The target is an integrase arm-type DNA-binding domain-containing protein from Campylobacter ureolyticus, possibly a single domain of it. Its site is mostly helical, with a nonpolar patch beside a stretch rich in lysine and arginine.

Target sequence: MATLTFTQIKKLKYPDDKKMKAYSIDSNCSLYLVCFNTGTKLYKKRIKTGYITLGNFNDLSLAEARELAVNYEKKAKIKQITISELFDELLDLKYPDTKENHNKRRKYKNKISKWILDKIGDKFIDEVDKTMLLSALKGANLETAQKALVIYRDMLKIAKSKNAALIRGLFMKLLKLKFTFSKAESRA

Starting binder, an 87-residue minibinder: SEEARLKVLKEGVRIFYNAIEEITRIRRERKAKTEDEAEEIKDEIEKISDEAVDEVLRRIDKYEEEEGVEMQIDEKEFISLYKEKAQ

Structure prediction before any mutation:
């Protein structure tokens, strides 16, 4: 019972012997209905630091409460971050800042600097739409634009998903471990 | 389901293992004679890396769409499964 229907939710009652009780309404977005002994019912979302109130049961439909809970998660997952800062995060995940990676980091950055970072790097990721991105690339040859867009797509992936950053980081960590073992085997 | 989640994790581990073995083989066996060849080798390794990451992410996206939940990925669990595969 990860998701309750409106009919099921309407039947939920305040506790007879307690001040309030929280009922899980939709575990997929951590949505709860908190019923108070006064008769008040509040839609709340569970977060790491406790609960946030989304609104009164009488003021919000279930669909609206779900939308608010889902939108809160999406907003919380998307950092308020500039394009340049997000690129630096991707760069560090892919080519950690070490002496051996100096040329790889420079070459990777050069693929996106002139047409994206230099033009829209100071903008927050939420401010950049498709039109702005295409305008920044106006004048770039096809190969240059394609290379920059691949990098920009990868930036968007890590901005939108904790899993995208985690998976890329895992690959680079495992690759580094293999490289270290391979050197040890050669010396033995 | 937990079974489906574990299946996707093991598939991801296999994809990474195969990609890393390929990169390791390239590093060991290919010697660049020119700067252009060195750059080609670096570009090929970058491509293999990006494709492996993208494929694992596609498998995760498919799982999340089919199951209707966010996939739970534990770094220690993934690394443990990788080491088990590599033995």
């Amino acid at each position: 019972m990860a998701t309750l229907t409106f009919t099921q939710i309407k039947k939920l009652k305040y506790p007879d012997d307690k001040k309030m009780k929280a009922y899980s309404i939709d575990s997929n977005c951590s949505l709860y209905l908190v019923c108070f002994n006064t008769g008040t019912k509040l839609y709340k979302k569970r977060i790491k630091t406790g609960y946030i109130t989304l609104g009164n049961f009488n003021d919000l439909s279930l669909a609206e409460a779900r939308e608010l809970a889902v939108n809160y998660e999406k907003k919380a997952k998307i950092k308020q971050i500039t394009i340049s800062e997000l690129f630096d995060e991707l760069l560090d995940l892919k080519y950690p800042d070490t002496k051996e990676n100096h040329n790889k980091r420079r070459k990777y950055k050069n693929k996106i600097s002139k047409w994206i970072l230099d033009k829209i790097g100071d903008k927050f990721i939420d401010e950049v739409d498709k039109t702005m991105l295409l305008s920044a690339l106006k004048g770039a040859n096809l190969e240059t634009a394609q290379k920059a867009l691949v990098i920009y797509r990868d930036m968007l992936k890590i901005a939108k998903s904790k899993n995208a950053a985690l998976i890329r980081g895992l690959f680079m960590k495992l690759l580094k471990l293999k490289f270290t073992f391979s050197k040890a085997e050669s010396r033995a | 389901s937990e079974e489906a989640r574990l299946k996707v994790l093991k598939e991801g581990v296999r994809i990474f293992y195969n990609a890393i073995e390929e990169i390791t083989r390239i590093r060991r066996e290919r010697k660049a004679k020119t700067e252009d060849e060195a750059e080609e080798i670096k570009d090929e390794i970058e491509k293999i890396s990006d494709e492996a990451v993208d494929e694992v992410l596609r498998r995760i996206d498919k799982y999340e769409e089919e199951e209707g939940v966010e996939m739970q990925i534990d770094e220690k669990e993934f690394i443990s499964l990788y080491k088990e595969k590599a033995q």

All structures here are modeled, so every effect on binding is a prediction rather than a measurement. Each variant carries mutations in the parent, the best binder so far.

What does E75→K do in the binder's third helix? It is predicted to impair binding. The glutamate lies against target L170 and forms a salt bridge with target K173, whereas the variant cannot be placed reliably. Bringing like charges together is a plausible cause.

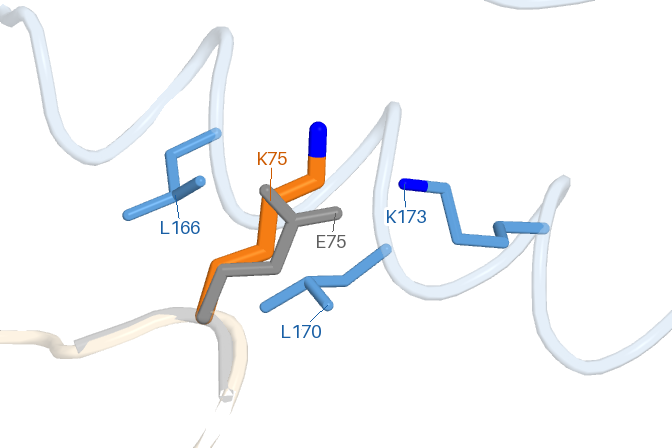
E75→K (old side chain gray, new orange) on the parent's pose, with target L166, L170 and K173 in blue. These views use one predicted model apiece and draw its polar contacts as dashes; the text goes by what most predictions agree on, which may be fewer bonds.

How do E46→D and D54→E fare together in the second helix? The variant ranks worse. E46 touches target Y108 and pairs with target K94 and K111, while the shorter aspartate holds no stable contact. E54 keeps the bridge to target K157 but loses the one to R153. Charge is conserved, so reach probably matters, though either mutation could be responsible.

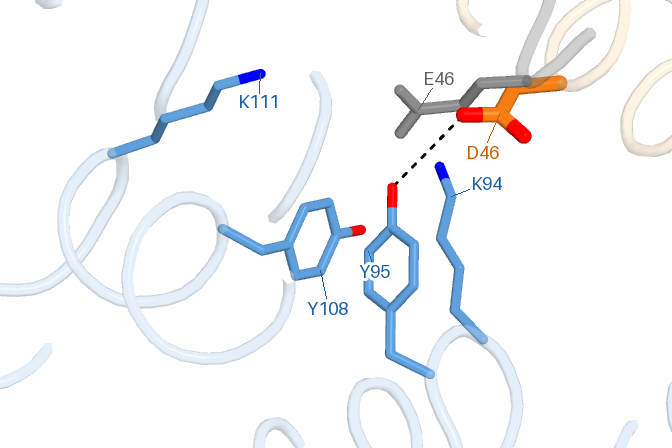
E46→D with target K94, Y95, Y108 and K111.

What follows from S49→W, also in the second helix? Predicted binding is essentially unchanged. Serine touches target F171, and tryptophan extends to target K94, Y95 and M172 as well. There is apparently room for bulk, but filling it brings no clear benefit.

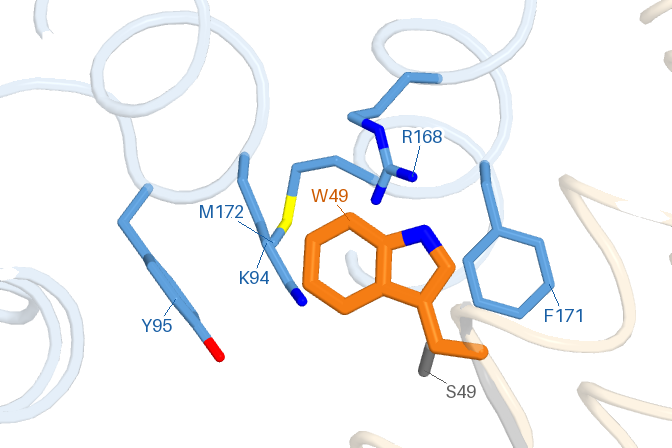
S49→W with target K94, Y95, R168, F171 and M172.

What about E64→S, late in that helix? It ranks about the same. The hydrogen bond to target N163 disappears and the pose shifts. The binder's loop gains contacts with target D126, D129 and K160, while bridges to target K94 and K111 are lost. These changes may offset each other.

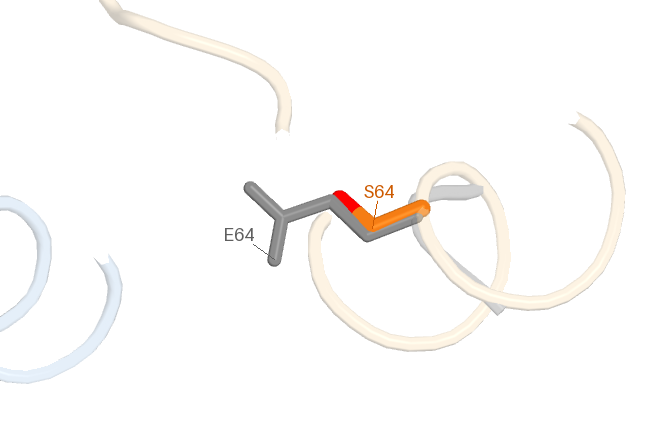
E64→S, with the old binder laid onto the new pose.

What happens with I20→Q, D50→E and I73→L combined? The variant is a far poorer predicted binder, and its placement is uncertain. In the parent, first-helix I20 nestles against target F171, L174 and L175, D50 pairs with target K94 and R168, and loop residue I73 touches target L166 and I167. Polar glutamine seems ill suited to the nonpolar patch, but its effect is not isolated.

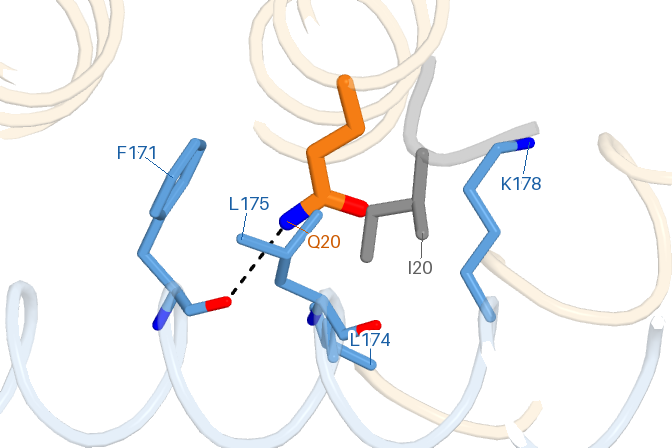
I20→Q with target F171, L174, L175 and K178.

How does the binder take F16→I with V53→I? The pair is computed to be unfavorable. First-helix F16 spans target I167 and F171, but isoleucine reaches only F171. On the second helix, I53 adds target I167 to valine's contacts with R168 and F171. That addition may fail to replace the aromatic ring, or may itself crowd the interface.

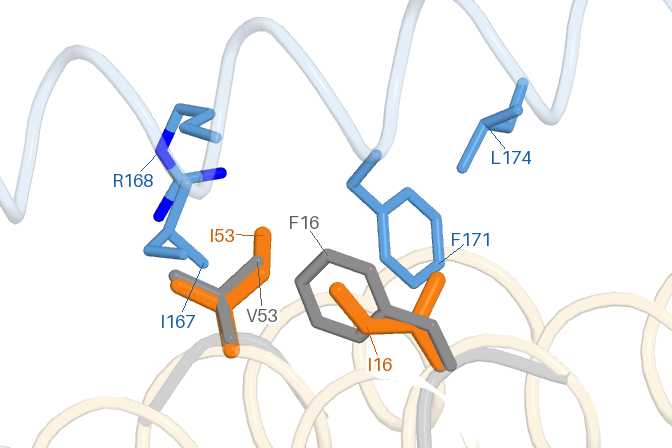
V53→I and F16→I with target I167, R168, F171 and L174.

What is the effect of R27→M in the first helix? The ranking hardly moves. Arginine sits near the like-charged target K104, while methionine leans on target F179. Removing that apparent repulsion seems to matter little.

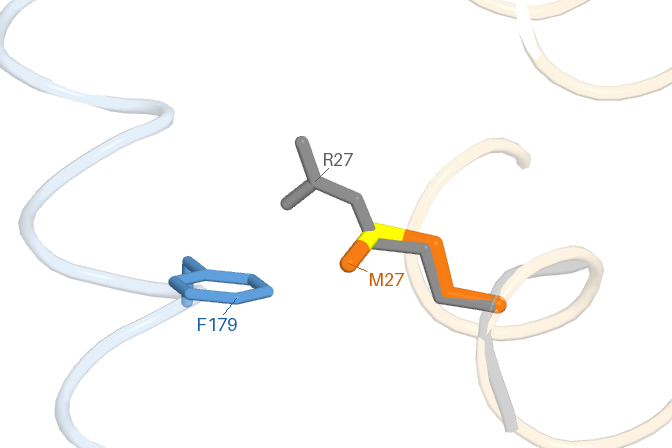
R27→M with target F179.

And R27→K? It too is computed to be neutral. Lysine keeps the positive charge and, like methionine, meets target F179, suggesting a position that tolerates long side chains whether charged or not.

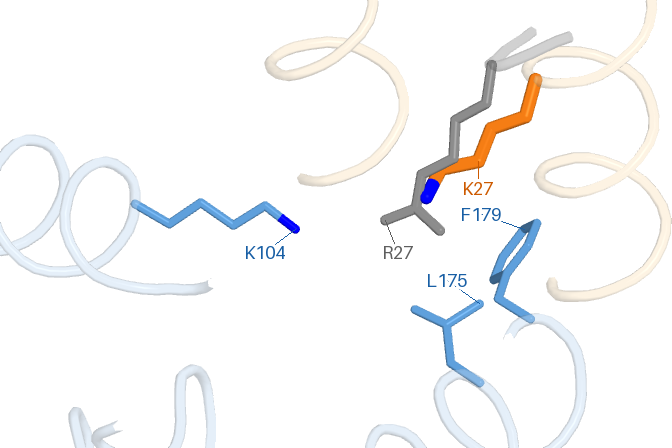
R27→K with target K104, L175 and F179.

Where do D54→S, L57→R and E64→L lead? This second-helix variant ranks far worse and has no dependable pose. In the parent, D54 bridges target R153 and K157, L57 covers target A164 and I167, and E64 bonds to target N163. Losing an acid and adding an arginine could both hurt against this basic surface. E64→S was tolerated, but that does not clear leucine.

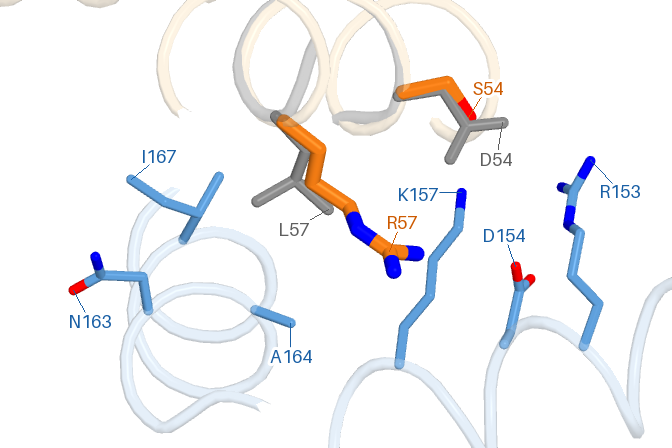
L57→R and D54→S with target R153, D154, K157, N163, A164 and I167.

What does K42→M bring to the second helix? It is predicted to improve binding, and the variant becomes the parent. Lysine has no lasting contact, whereas methionine settles against target K104 and K107. It probably suits their hydrocarbon stems while removing a positive charge from a positive neighborhood.

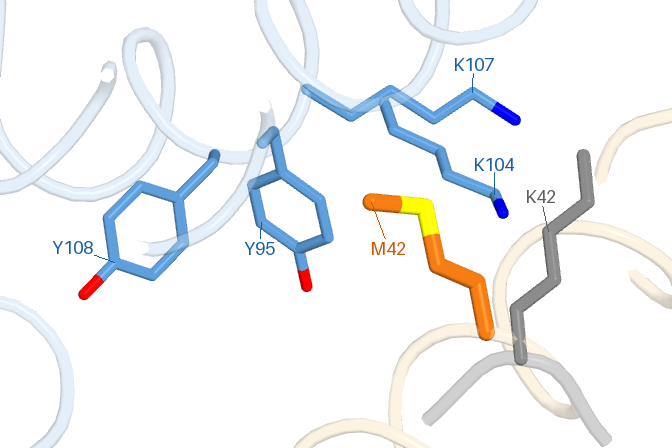
K42→M with target Y95, K104, K107 and Y108.

How does Y82→E in the third helix compare? It ranks level with the parent. Glutamate touches target L174 as tyrosine does, so the ring appears dispensable. Elsewhere, binder E46 gains contact with target Y95 and loses its bridge to K94.

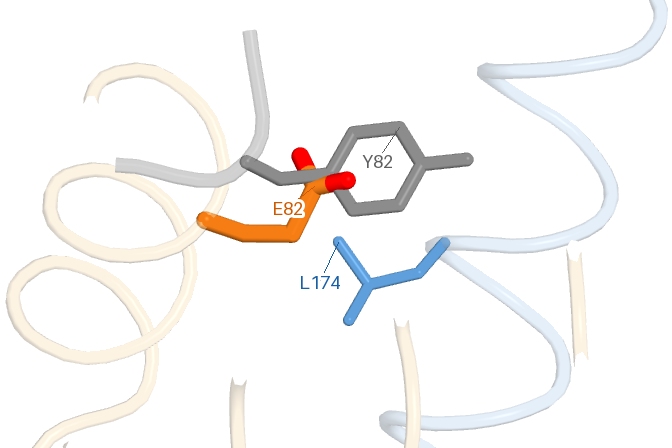
Y82→E with target L174.

What comes of R25→K with S49→E? The pair is computed to be favorable and is carried forward. First-helix position 25 has no stable target contact either way. E49 keeps serine's contact with target F171, adds M172, and takes over the bridge to target K94 from binder E46. Binder D43 also gains a bridge to target K147. Since tryptophan was neutral at 49, charge may count more than bulk, although the glutamate is not tested alone.

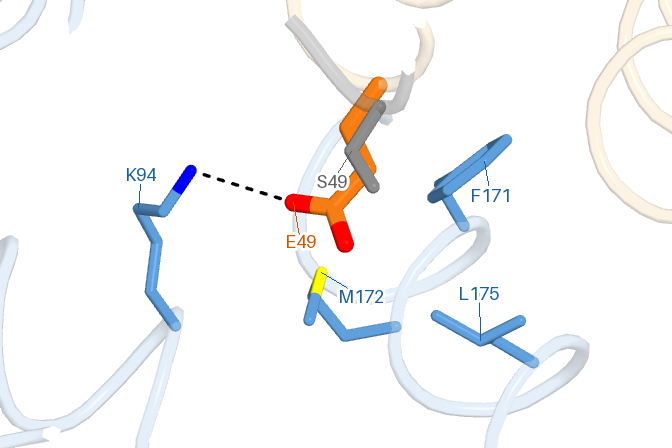
S49→E with target K94, F171, M172 and L175.

What does E35→Q do in the second helix? It yields a poorer predicted binder. Glutamate forms a salt bridge with target K107, which glutamine only grazes. Their similar size points to the lost charge as the cause.

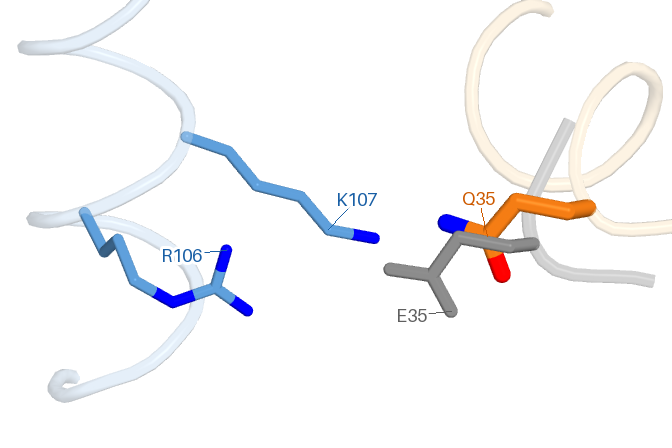
E35→Q with target R106 and K107.

How do E21→K, D50→N and K85→F fare as a set? The variant ranks better and becomes the parent. First-helix position 21 gives up its bridge to target K178, and third-helix position 85 makes no consistent contact before or after. D50 pairs with target K94 and R168 but lies near the acidic target D154. N50 instead hydrogen-bonds to D154 and R168, while binder E49 gains a bridge to R168. Relieved repulsion is a reasonable explanation, though no single mutation can be credited.

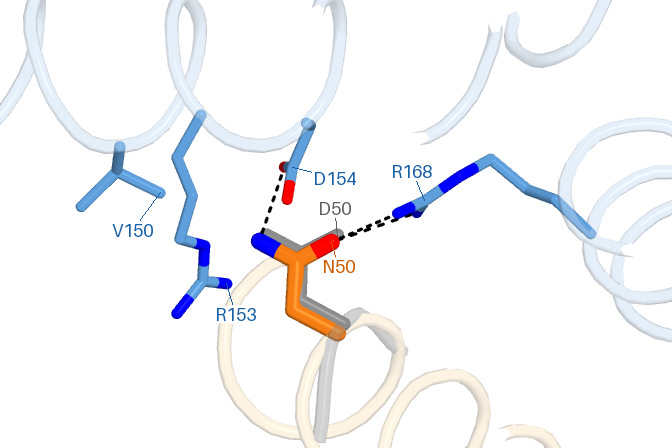
D50→N with target V150, R153, D154 and R168.

What results from A38→I, E70→H and I79→L? They are predicted to impair binding greatly. Second-helix position 38 loses its faint touch on target K107, and loop position 70 moves from target K162 to I125 and A159. Third-helix L79 keeps target L170 and L174 and adds K173. The pose shifts, breaking binder E35's bridge to target K107 and M42's contact with target Y95. Which mutation drives the shift is unclear.

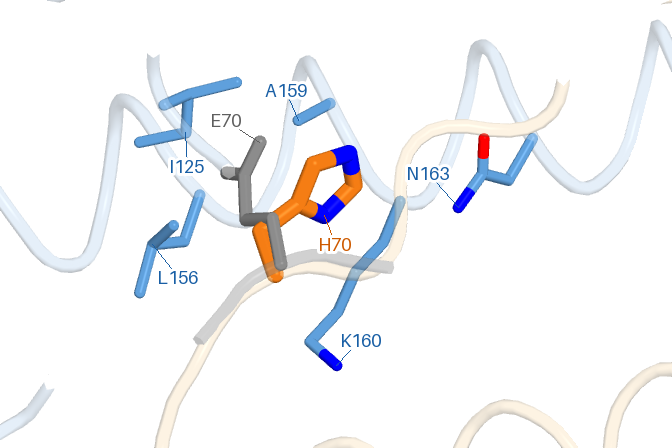
E70→H with target I125, L156, A159, K160 and N163.

What about E39→Y in the second helix? It is computed to be strongly unfavorable, and the variant finds no trustworthy pose. The glutamate only brushes target K147, so direct contacts do not explain so large an effect. Lost attraction to nearby lysines or added bulk may contribute.

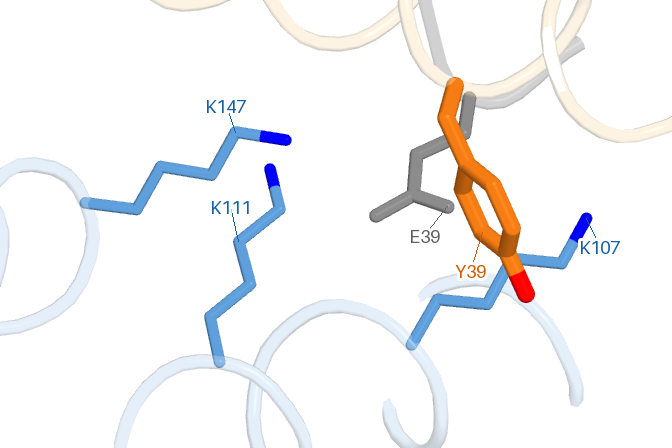
E39→Y with target K107, K111 and K147.

The best design carries E21→K, R25→K, K42→M, S49→E, D50→N and K85→F. It ranks far better than the start, and its interface is predicted with confidence.

Final sequence: SEEARLKVLKEGVRIFYNAIKEITKIRRERKAKTEDEAEEIMDEIEKIENEAVDEVLRRIDKYEEEEGVEMQIDEKEFISLYKEFAQ

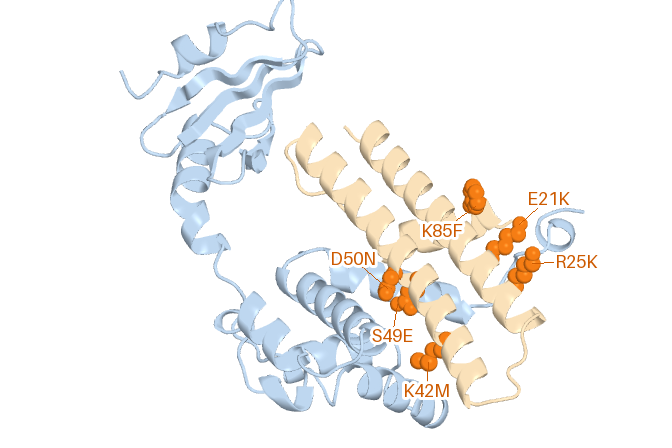
The final complex, with the target pale blue, the binder pale orange and mutated side chains as orange spheres.

The predictions favor a hydrophobic face over target I167, L170, F171, L174 and L175, supplied by binder F16, I20, I23, V53, L57, I73, F78 and I79. Around it, they favor acids that reach the target's basic residues: binder E35 to K107, D43 to K111 and K147, E46 to K111, E49 to K94 and R168, D54 to R153 and K157, and E75 to K173. Methionine suits binder position 42, and neutral asparagine appears to suit position 50, beside target D154. Binder positions 27 and 82 look tolerant.

The predictions argue against neutralizing E35, reversing the charge of E75 or replacing E39 with tyrosine. On weaker evidence from combined mutations, they also discourage polar or charged residues in the hydrophobic face, a smaller side chain at 16, and changes in length to the acids at 46 and 54.